The target is an RGS domain-containing protein from Streptococcus, possibly a single domain of it.

Target sequence: MELKEFKNIIYDILKKNGFKYIKSKYCFENDELLVFIEFQKSNFSNAYYINYYFVVKDLHKRIEKLTIKVRDFGARFAYYNYEGELVNNEFELEEISKENLTFSIQKELDEEVFSAFNKGIYDYLSYRPIMKKMSSKATKKYLEEQTKYLD

Starting binder: MTNFERLHELAASGDPKSYDAILSVLAEIAKELGIDIDFLQFYDLAAEVNRLVRKGMSAEELEEFFKRYRDKVRREKQ

Structure prediction before any mutation:
């Protein structure tokens, strides 16, 4: 798959799902959360990573939405085959199909991105221990405070 | 077994299903050494570790690599 076709397919999917494209990133938000989706070229092969990361609005006083320095938690999109099996955490342009790409992006949007907005931060991260371990100090403190009130 | 030995075992396996386990062990190493980085830096670090181990880096060399990485991160924050 050519790079232009890859980016166009993902643009169309994200636009249909309500994302805005701003300064090389796709953005979606509600009152509590921002999410950014961005491409990162692999240093090792003709492949791309699709990174998604969240910013918790109440944890930051002076967030510039277009600055990517604030990343409270996030991960990378996975690529799946027709059977829904994980193939890789990267998108090898010479190996991916349009059908599997479309399926993979929509699956990751529904299960990993929109679920954060639907479930809220505590519940979302409760089932994602690795993402929680890699989260910002501010996010970890926020979660500890919520655990205190749930006891 | 140290977390450097665990990381080395996972990276040497070459199994793409080990990726989540690699990230989890990296997070434990970062906690042990006081390395303050974001999730994207963890992903980049995982890729570098996989490359270094597959080129023959030992678990002991990984420990030294992480101590140097810690010092680099601390300097960049000063």
């Amino acid at each position: 798959m050519e790079l232009k076709e890859f980016k166009n397919i993902i643009y169309d999917i994200l636009k249909k799902n309500g994302f805005k494209y701003i300064k090389s990133k796709y953005c979606f938000e509600n009152d509590e959360l921002l999410v950014f989706i961005e491409f990162q070229k692999s240093n090792f092969s003709n492949a791309y990573y699709i990174n998604y990361y969240f910013v918790v609005k109440d944890l930051h006083k002076r967030i510039e939405k277009l600055t990517i320095k604030v990343r409270d938690f996030g991960a990378r999109f996975a690529y799946y085959n027709y059977e829904g099996e994980l193939v890789n955490n990267e998108f090898e342009l010479e190996e991916i199909s349009k059908e599997n790409l479309t399926f993979s992006i929509q699956k990751e949007l529904d299960e990993e991105v929109f679920s954060a907005f639907n479930k809220g931060i505590y519940d979302y991260l409760s089932y994602r221990p690795i993402m929680k371990k890699m989260s910002s100090k501010a996010t970890k403190k926020y979660l500890e405070e919520q655990t205190k009130y749930l006891d | 077994m140290t977390n450097f030995e665990r990381l080395h075992e996972l990276a040497a396996s070459g199994d793409p299903k080990s990726y989540d386990a690699i990230l989890s062990v990296l997070a434990e190493i970062a906690k042990e050494l006081g390395i303050d980085i974001d999730f994207l830096q963890f992903y980049d670090l995982a890729a570098e570790v996989n490359r270094l181990v597959r080129k023959g880096m030992s678990a002991e060399e990984l420990e030294e690599f992480f101590k140097r990485y810690r010092d680099k991160v601390r300097r960049e924050k000063q």

All structures and binding outcomes here are computed predictions, and none has been measured.

Round 1 makes three changes to the binder: leucine 23 to isoleucine, tyrosine 43 to tryptophan and aspartate 44 to valine. Leu23 rests on the target's Ile130 and Met134, Tyr43 lies against Ala75, Arg76 and Met134, and Asp44 hydrogen-bonds to Gln40 and forms a salt bridge with Arg76. The result is a large predicted loss, so the starting design remains the reference, the design each new variant is built from and compared with. The variant cannot be placed reliably on the target. Valine cannot make aspartate's polar bonds, but any of the changes could be responsible.

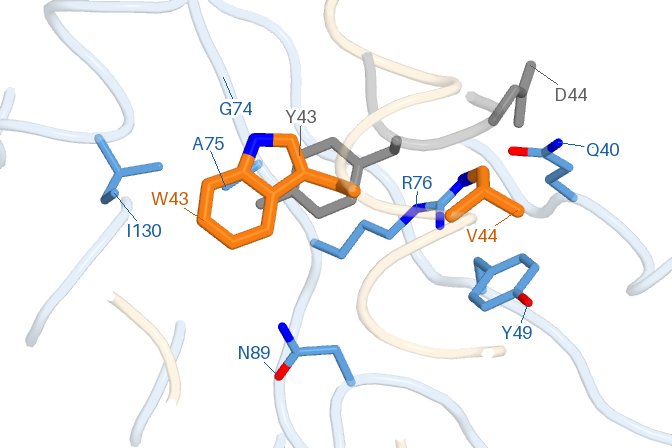
Tyrosine 43 to tryptophan and aspartate 44 to valine near the target's Gln40, Ala75 and Arg76, with old side chains gray, new ones orange and target residues blue. In every panel, a dashed line is a polar contact in that particular model; some don't hold up in repeat predictions, and the text doesn't count them.

Round 2 changes only aspartate 44 to proline, replacing the binder's partner for the target's Gln40 and Arg76. Again the predicted loss is large, and no dependable complex emerges. Proline offers neither a charge nor side-chain hydrogen bonds, and it may also distort the binder's third helix, where it sits.

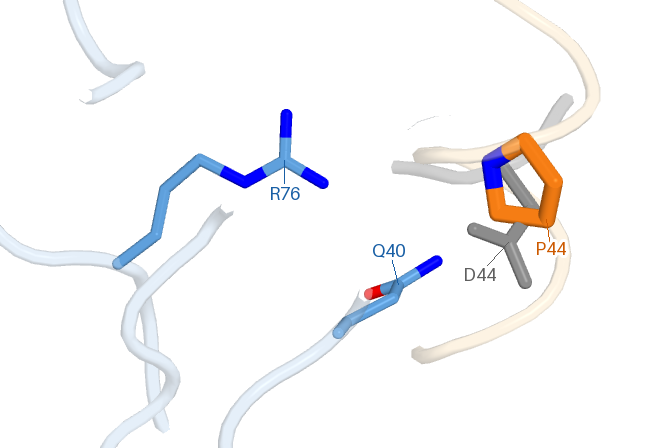
Aspartate 44 to proline, beside the target's Gln40 and Arg76.

In round 3, the change is leucine 40 to glutamate, in the same helix. Leu40 leans on the target's Asn51 and Arg71. A large predicted loss follows, with the binder's placement uncertain. One plausible reason is that a charged group pays heavily for shedding water in a spot that suits a hydrocarbon.

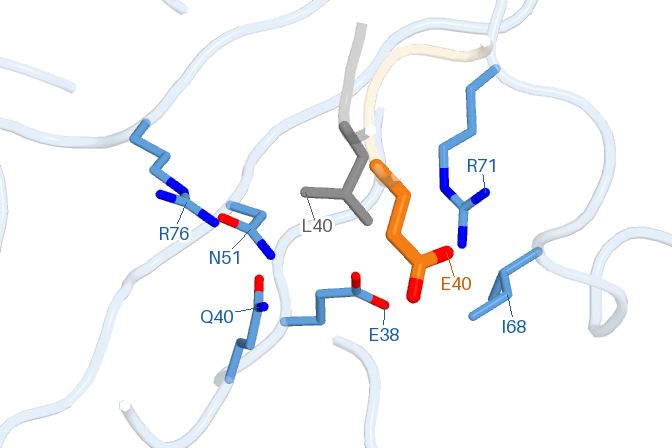
Leucine 40 to glutamate, overlaid on the reference pose near the target's Glu38, Asn51 and Arg71.

Round 4 takes alanine 30 to glutamine in the binder's second helix, where the alanine has no consistent contact with the target. This is a predicted gain, and the variant becomes the reference. Gln30 reaches the target's Met134, and the binder's Phe42 picks up Ile130. Meanwhile, the binder's Asp20 leaves Ile130, Leu23 leaves Met134, and Ser24 loses its hydrogen bond to Lys133. The longer side chain's reach may outweigh those departures.

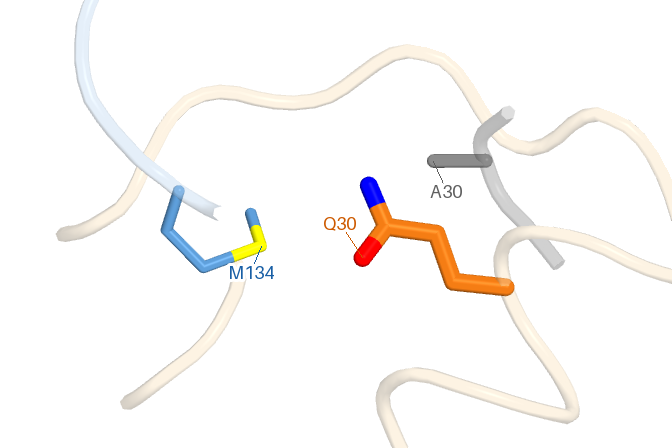
Alanine 30 to glutamine, with the target's Met134.

Round 5 changes arginine 51 to tyrosine, at a third-helix position that lies against the target's Phe44. The outcome is a predicted gain, so Tyr51 joins Gln30 in the reference. Tyrosine keeps the same partner, and the binder's Ala47 now touches it too. An aromatic ring probably covers this hydrophobic loop residue better than a flexible, charged arginine does.

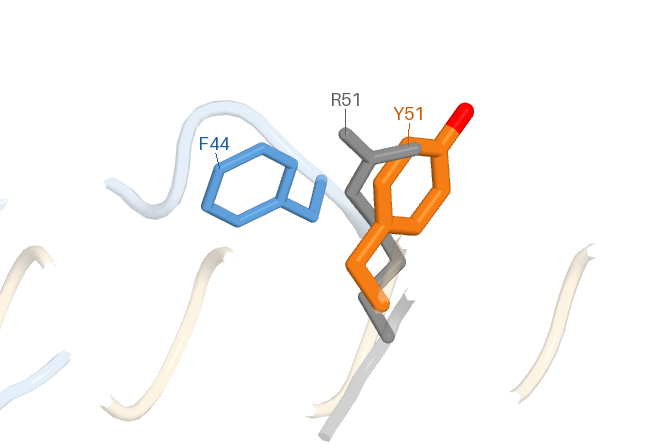
Arginine 51 to tyrosine, next to the target's Phe44.

Round 6 tries aspartate 44 to serine. Asp44 still has its hydrogen bond to the target's Gln40 and its salt bridge to Arg76. The change brings a predicted loss and is dropped. Serine hydrogen-bonds to Arg76 but no longer to Gln40, and a new contact between the binder's Ala47 and the target's Tyr49 does not compensate. Serine may be too short to span both polar partners.

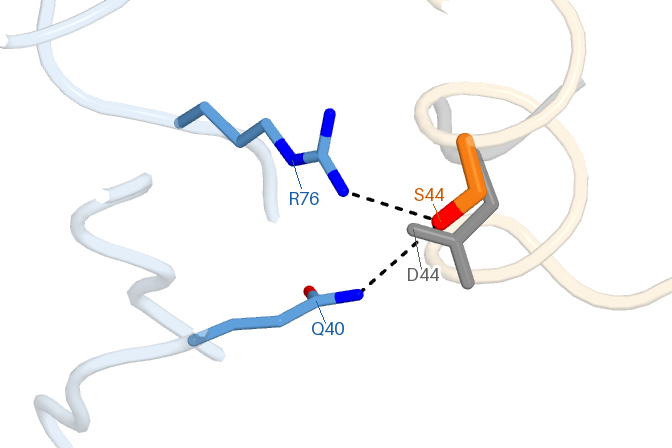
Aspartate 44 to serine, with the target's Gln40 and Arg76.

Round 7 changes tyrosine 43 to glutamate. In the reference, Tyr43 lies across the target's Ala75 and Arg76, with a backbone hydrogen bond to the latter. The predicted loss is large. Glutamate keeps that bond and still touches Arg76, but gives up Ala75, while the binder's Leu23 replaces Phe42 against the target's Ile130. This strand seems to need a broad ring over it more than a negative charge near its arginine.

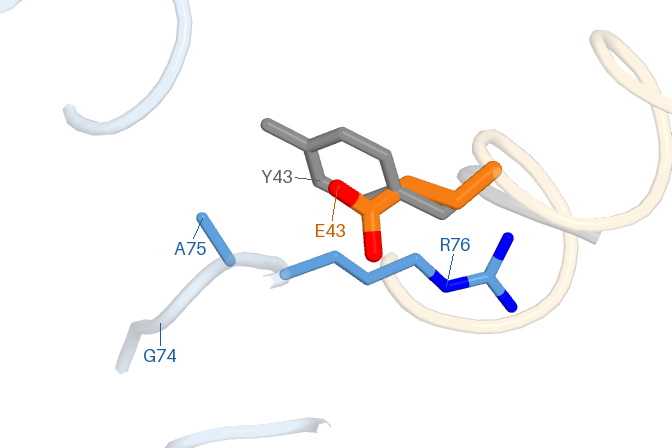
Tyrosine 43 to glutamate, by the target's Gly74, Ala75 and Arg76.

Round 8 takes proline 16 to valine, early in the second helix, where the proline meets the target's Leu86 and Val87. Predicted binding is essentially unchanged, and the reference keeps proline. Valine holds both loop contacts and adds Asn88, which suggests that either compact hydrophobic residue will serve.

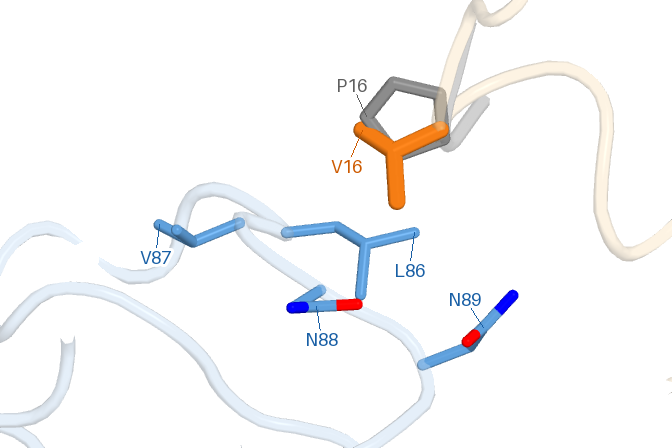
Proline 16 to valine, alongside the target's Leu86, Val87, Asn88 and Asn89.

Round 9 combines alanine 27 to isoleucine, phenylalanine 39 to isoleucine and aspartate 44 to asparagine. Ala27 touches the target's Lys133 and has a backbone hydrogen bond to it. Phe39 sits among Tyr53, Arg71, Phe73, Gly74 and Met134, and Asp44 links Gln40 and Arg76. Together the changes give a predicted gain, and all three enter the reference.

Ile27 spreads over the target's Ile130, Lys133 and Met134, Ile39 keeps the old neighbors except Gly74, and Asn44 hydrogen-bonds to both polar partners. The binder's Asp20 and Leu23 regain Ile130 and Pro16 adds a backbone hydrogen bond to Asn89, while Gln30 eases off Met134 and Leu40 leaves Asn51. Fuller hydrophobic coverage of the target's helix is a plausible explanation, though no single change can take the credit.

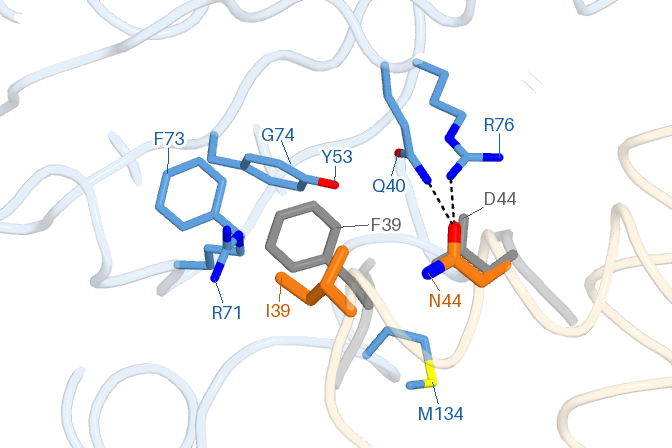
Phenylalanine 39 to isoleucine and aspartate 44 to asparagine, among the target's Gln40, Tyr53, Phe73, Arg76 and Met134.

Round 10 changes aspartate 38 to phenylalanine in a binder loop, where Asp38 only grazes the target's Met134. It comes out as a predicted loss. The ring finds no lasting partner. The binder's Ile27 and Phe42 both lose Ile130, although Leu23, Ile39 and Leu40 gain contacts elsewhere. A bulky loop residue may shift how the neighboring helices sit.

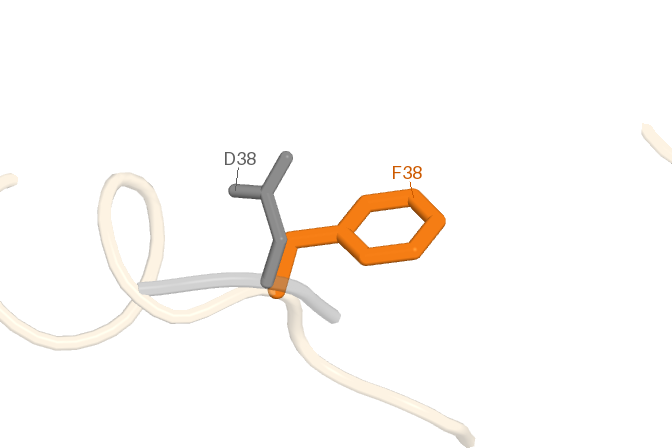
Aspartate 38 to phenylalanine, with no target residue near enough to draw.

Round 11 takes isoleucine 39 to alanine, at the position touching the target's Tyr53, Arg71, Phe73 and Met134. The prediction holds about level, and Ile39 stays. Alanine merely brushes Tyr53 and Met134, while the binder's Tyr43 gains a hydrogen bond to the backbone of the target's Gly74. That bond may offset the missing bulk, or position 39 may matter less than its crowded surroundings suggest.

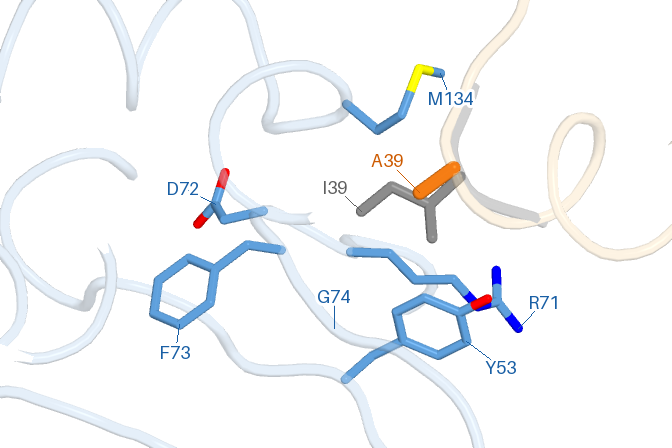
Isoleucine 39 to alanine, near the target's Tyr53, Arg71, Phe73 and Met134.

Round 12 brings together serine 13 to alanine, glutamine 30 to methionine and asparagine 44 to aspartate. Ser13, in the first helix, has no regular target partner, Gln30 skims the target's Met134, and Asn44 bonds to Gln40 and Arg76. There is no clear predicted gain or loss, so the reference stands. Ala13 remains off the interface, Met30 settles against Met134, and Asp44 keeps the Gln40 bond while restoring the salt bridge. Unless the effects cancel, aspartate and asparagine serve about equally well.

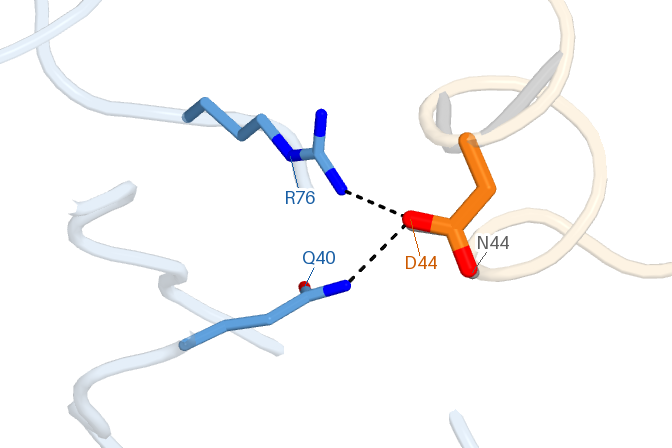
Asparagine 44 to aspartate, with the target's Gln40 and Arg76.

Round 13 changes aspartate 20 to tryptophan, asparagine 44 to leucine and arginine 54 to isoleucine. Asp20 touches the target's Ile130, Asn44 bonds to Gln40 and Arg76, and Arg54, in the third helix, has no stable target contact. The combination produces a large predicted loss and no trustworthy binding arrangement. Leucine is close to asparagine in size but cannot make its hydrogen bonds, so it is a likely contributor, though the other changes cannot be ruled out.

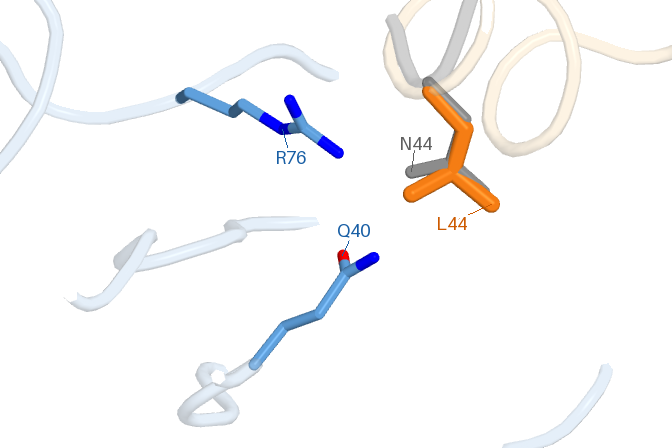
Asparagine 44 to leucine, overlaid on the reference pose beside the target's Gln40 and Arg76.

Round 14 tries tyrosine 19 to histidine, where the second helix meets the target's Asn89. Predicted binding hardly moves, and tyrosine is retained. Histidine rests on the same residue, so the smaller ring appears sufficient for this contact.

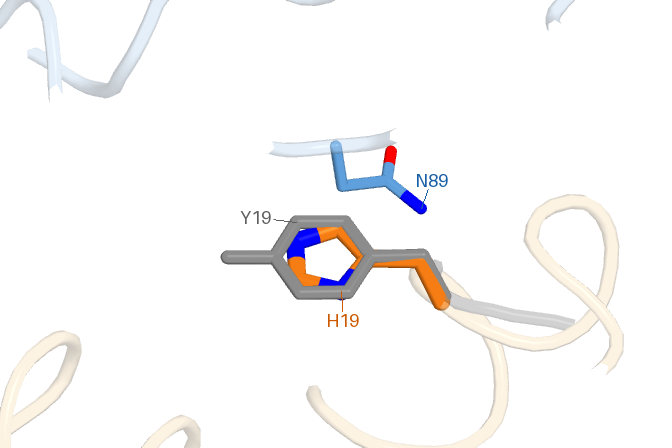
Tyrosine 19 to histidine, next to the target's Asn89.

In round 15, the change is leucine 40 to tyrosine. By now Leu40 leans only on the target's Arg71. The prediction is roughly even, leaving leucine in place. Tyrosine keeps Arg71 and also reaches the target's Gln40 and Tyr53. There seems to be room for a ring, but the contacts do not explain why it brings no benefit.

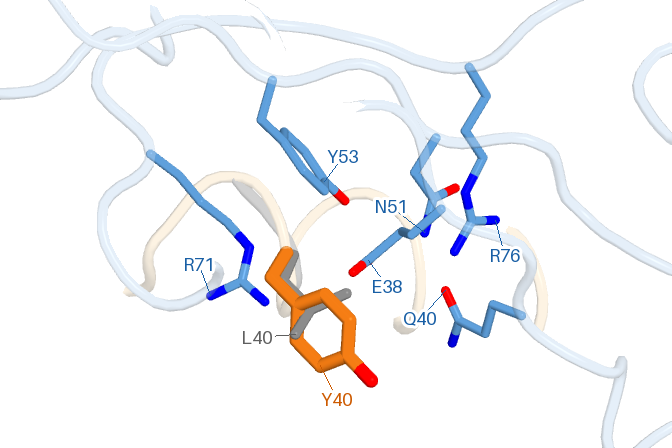
Leucine 40 to tyrosine, among the target's Gln40, Tyr53 and Arg71.

Round 16 combines aspartate 20 to leucine, isoleucine 37 to tyrosine and leucine 40 to glutamate. Asp20 meets the target's Ile130, the loop residue Ile37 grazes Met134, and Leu40 rests on Arg71. A large predicted loss results. All three new side chains make only faint contact: Leu20 with Ile130, Tyr37 with Met134, and Glu40 with the target's Gln40, Ile68 and Arg71. The binder's Pro16 also loses its backbone bond to Asn89. Glutamate is the leading suspect, since it was costly by itself in round 3.

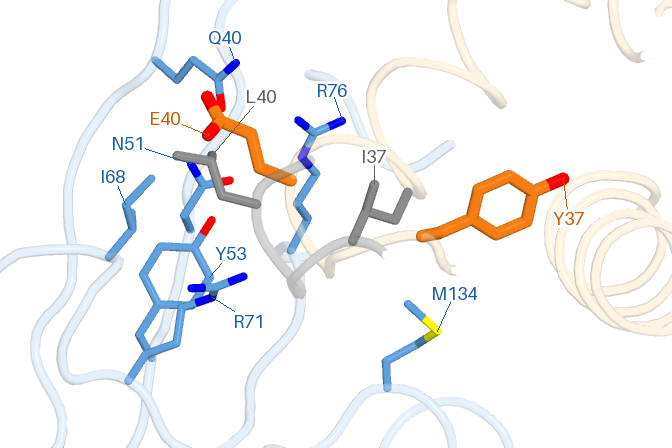
Leucine 40 to glutamate and isoleucine 37 to tyrosine, near the target's Gln40, Ile68, Arg71 and Met134.

Round 17 changes aspartate 38 to valine, leucine 40 to glutamine and tyrosine 43 to serine. Asp38 brushes the target's Met134, Leu40 touches Arg71, and Tyr43 covers Ala75 and Arg76, with its backbone bond to the arginine. The variant shows a large predicted loss, and its position on the target is unresolved. Replacing two hydrophobic surfaces with polar groups probably weakens packing on the target's strands, although the changes cannot be separated.

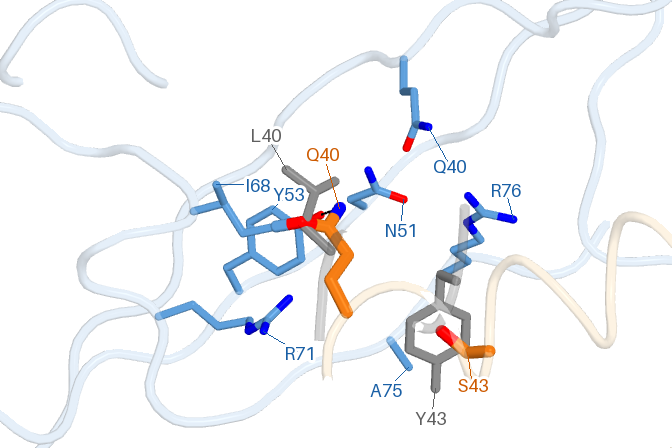
Leucine 40 to glutamine and tyrosine 43 to serine, by the target's Arg71, Ala75 and Arg76.

The best design overall is the reference from round 9, a large predicted gain over the start with a confidently modelled interface. It differs from the start at Ile27, Gln30, Ile39, Asn44 and Tyr51.

Final binder: MTNFERLHELAASGDPKSYDAILSVLIEIQKELGIDIDILQFYNLAAEVNYLVRKGMSAEELEEFFKRYRDKVRREKQ

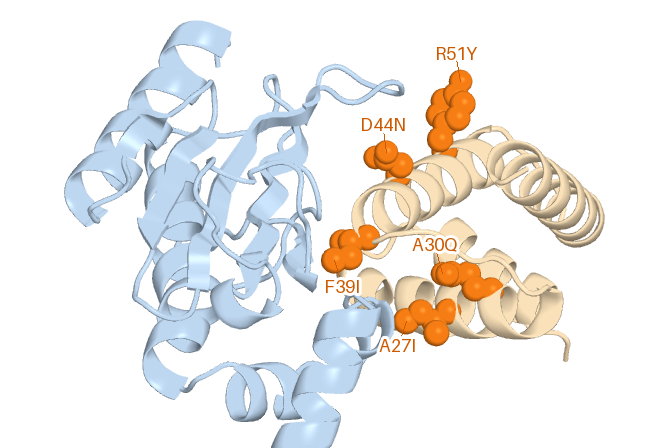
The whole final complex, with the target pale blue, the binder pale orange and side chains that differ from the start as orange spheres.

The predictions favor a binder that surrounds a polar anchor with hydrophobic packing. The anchor is binder position 44, where asparagine or aspartate reaches both Gln40 and Arg76 of the target. Beside it, they favor tyrosine at 43 over the target's Ala75 and Arg76, and a sizable uncharged residue, leucine or tyrosine, at 40 against Arg71. Tyrosine at 51 suits the target's Phe44. The target's helical patch of Ile130, Lys133 and Met134 is covered by the binder's Asp20, Leu23, Ile27 and Phe42, and nearby position 30 does better with glutamine than alanine. Binder positions 16, 19 and 39 tolerate the alternatives tried.

The predictions argue against glutamate at binder positions 40 or 43, proline or serine at 44, and phenylalanine at loop position 38. Valine and leucine at 44 are probably best avoided too, although they appear only alongside other changes.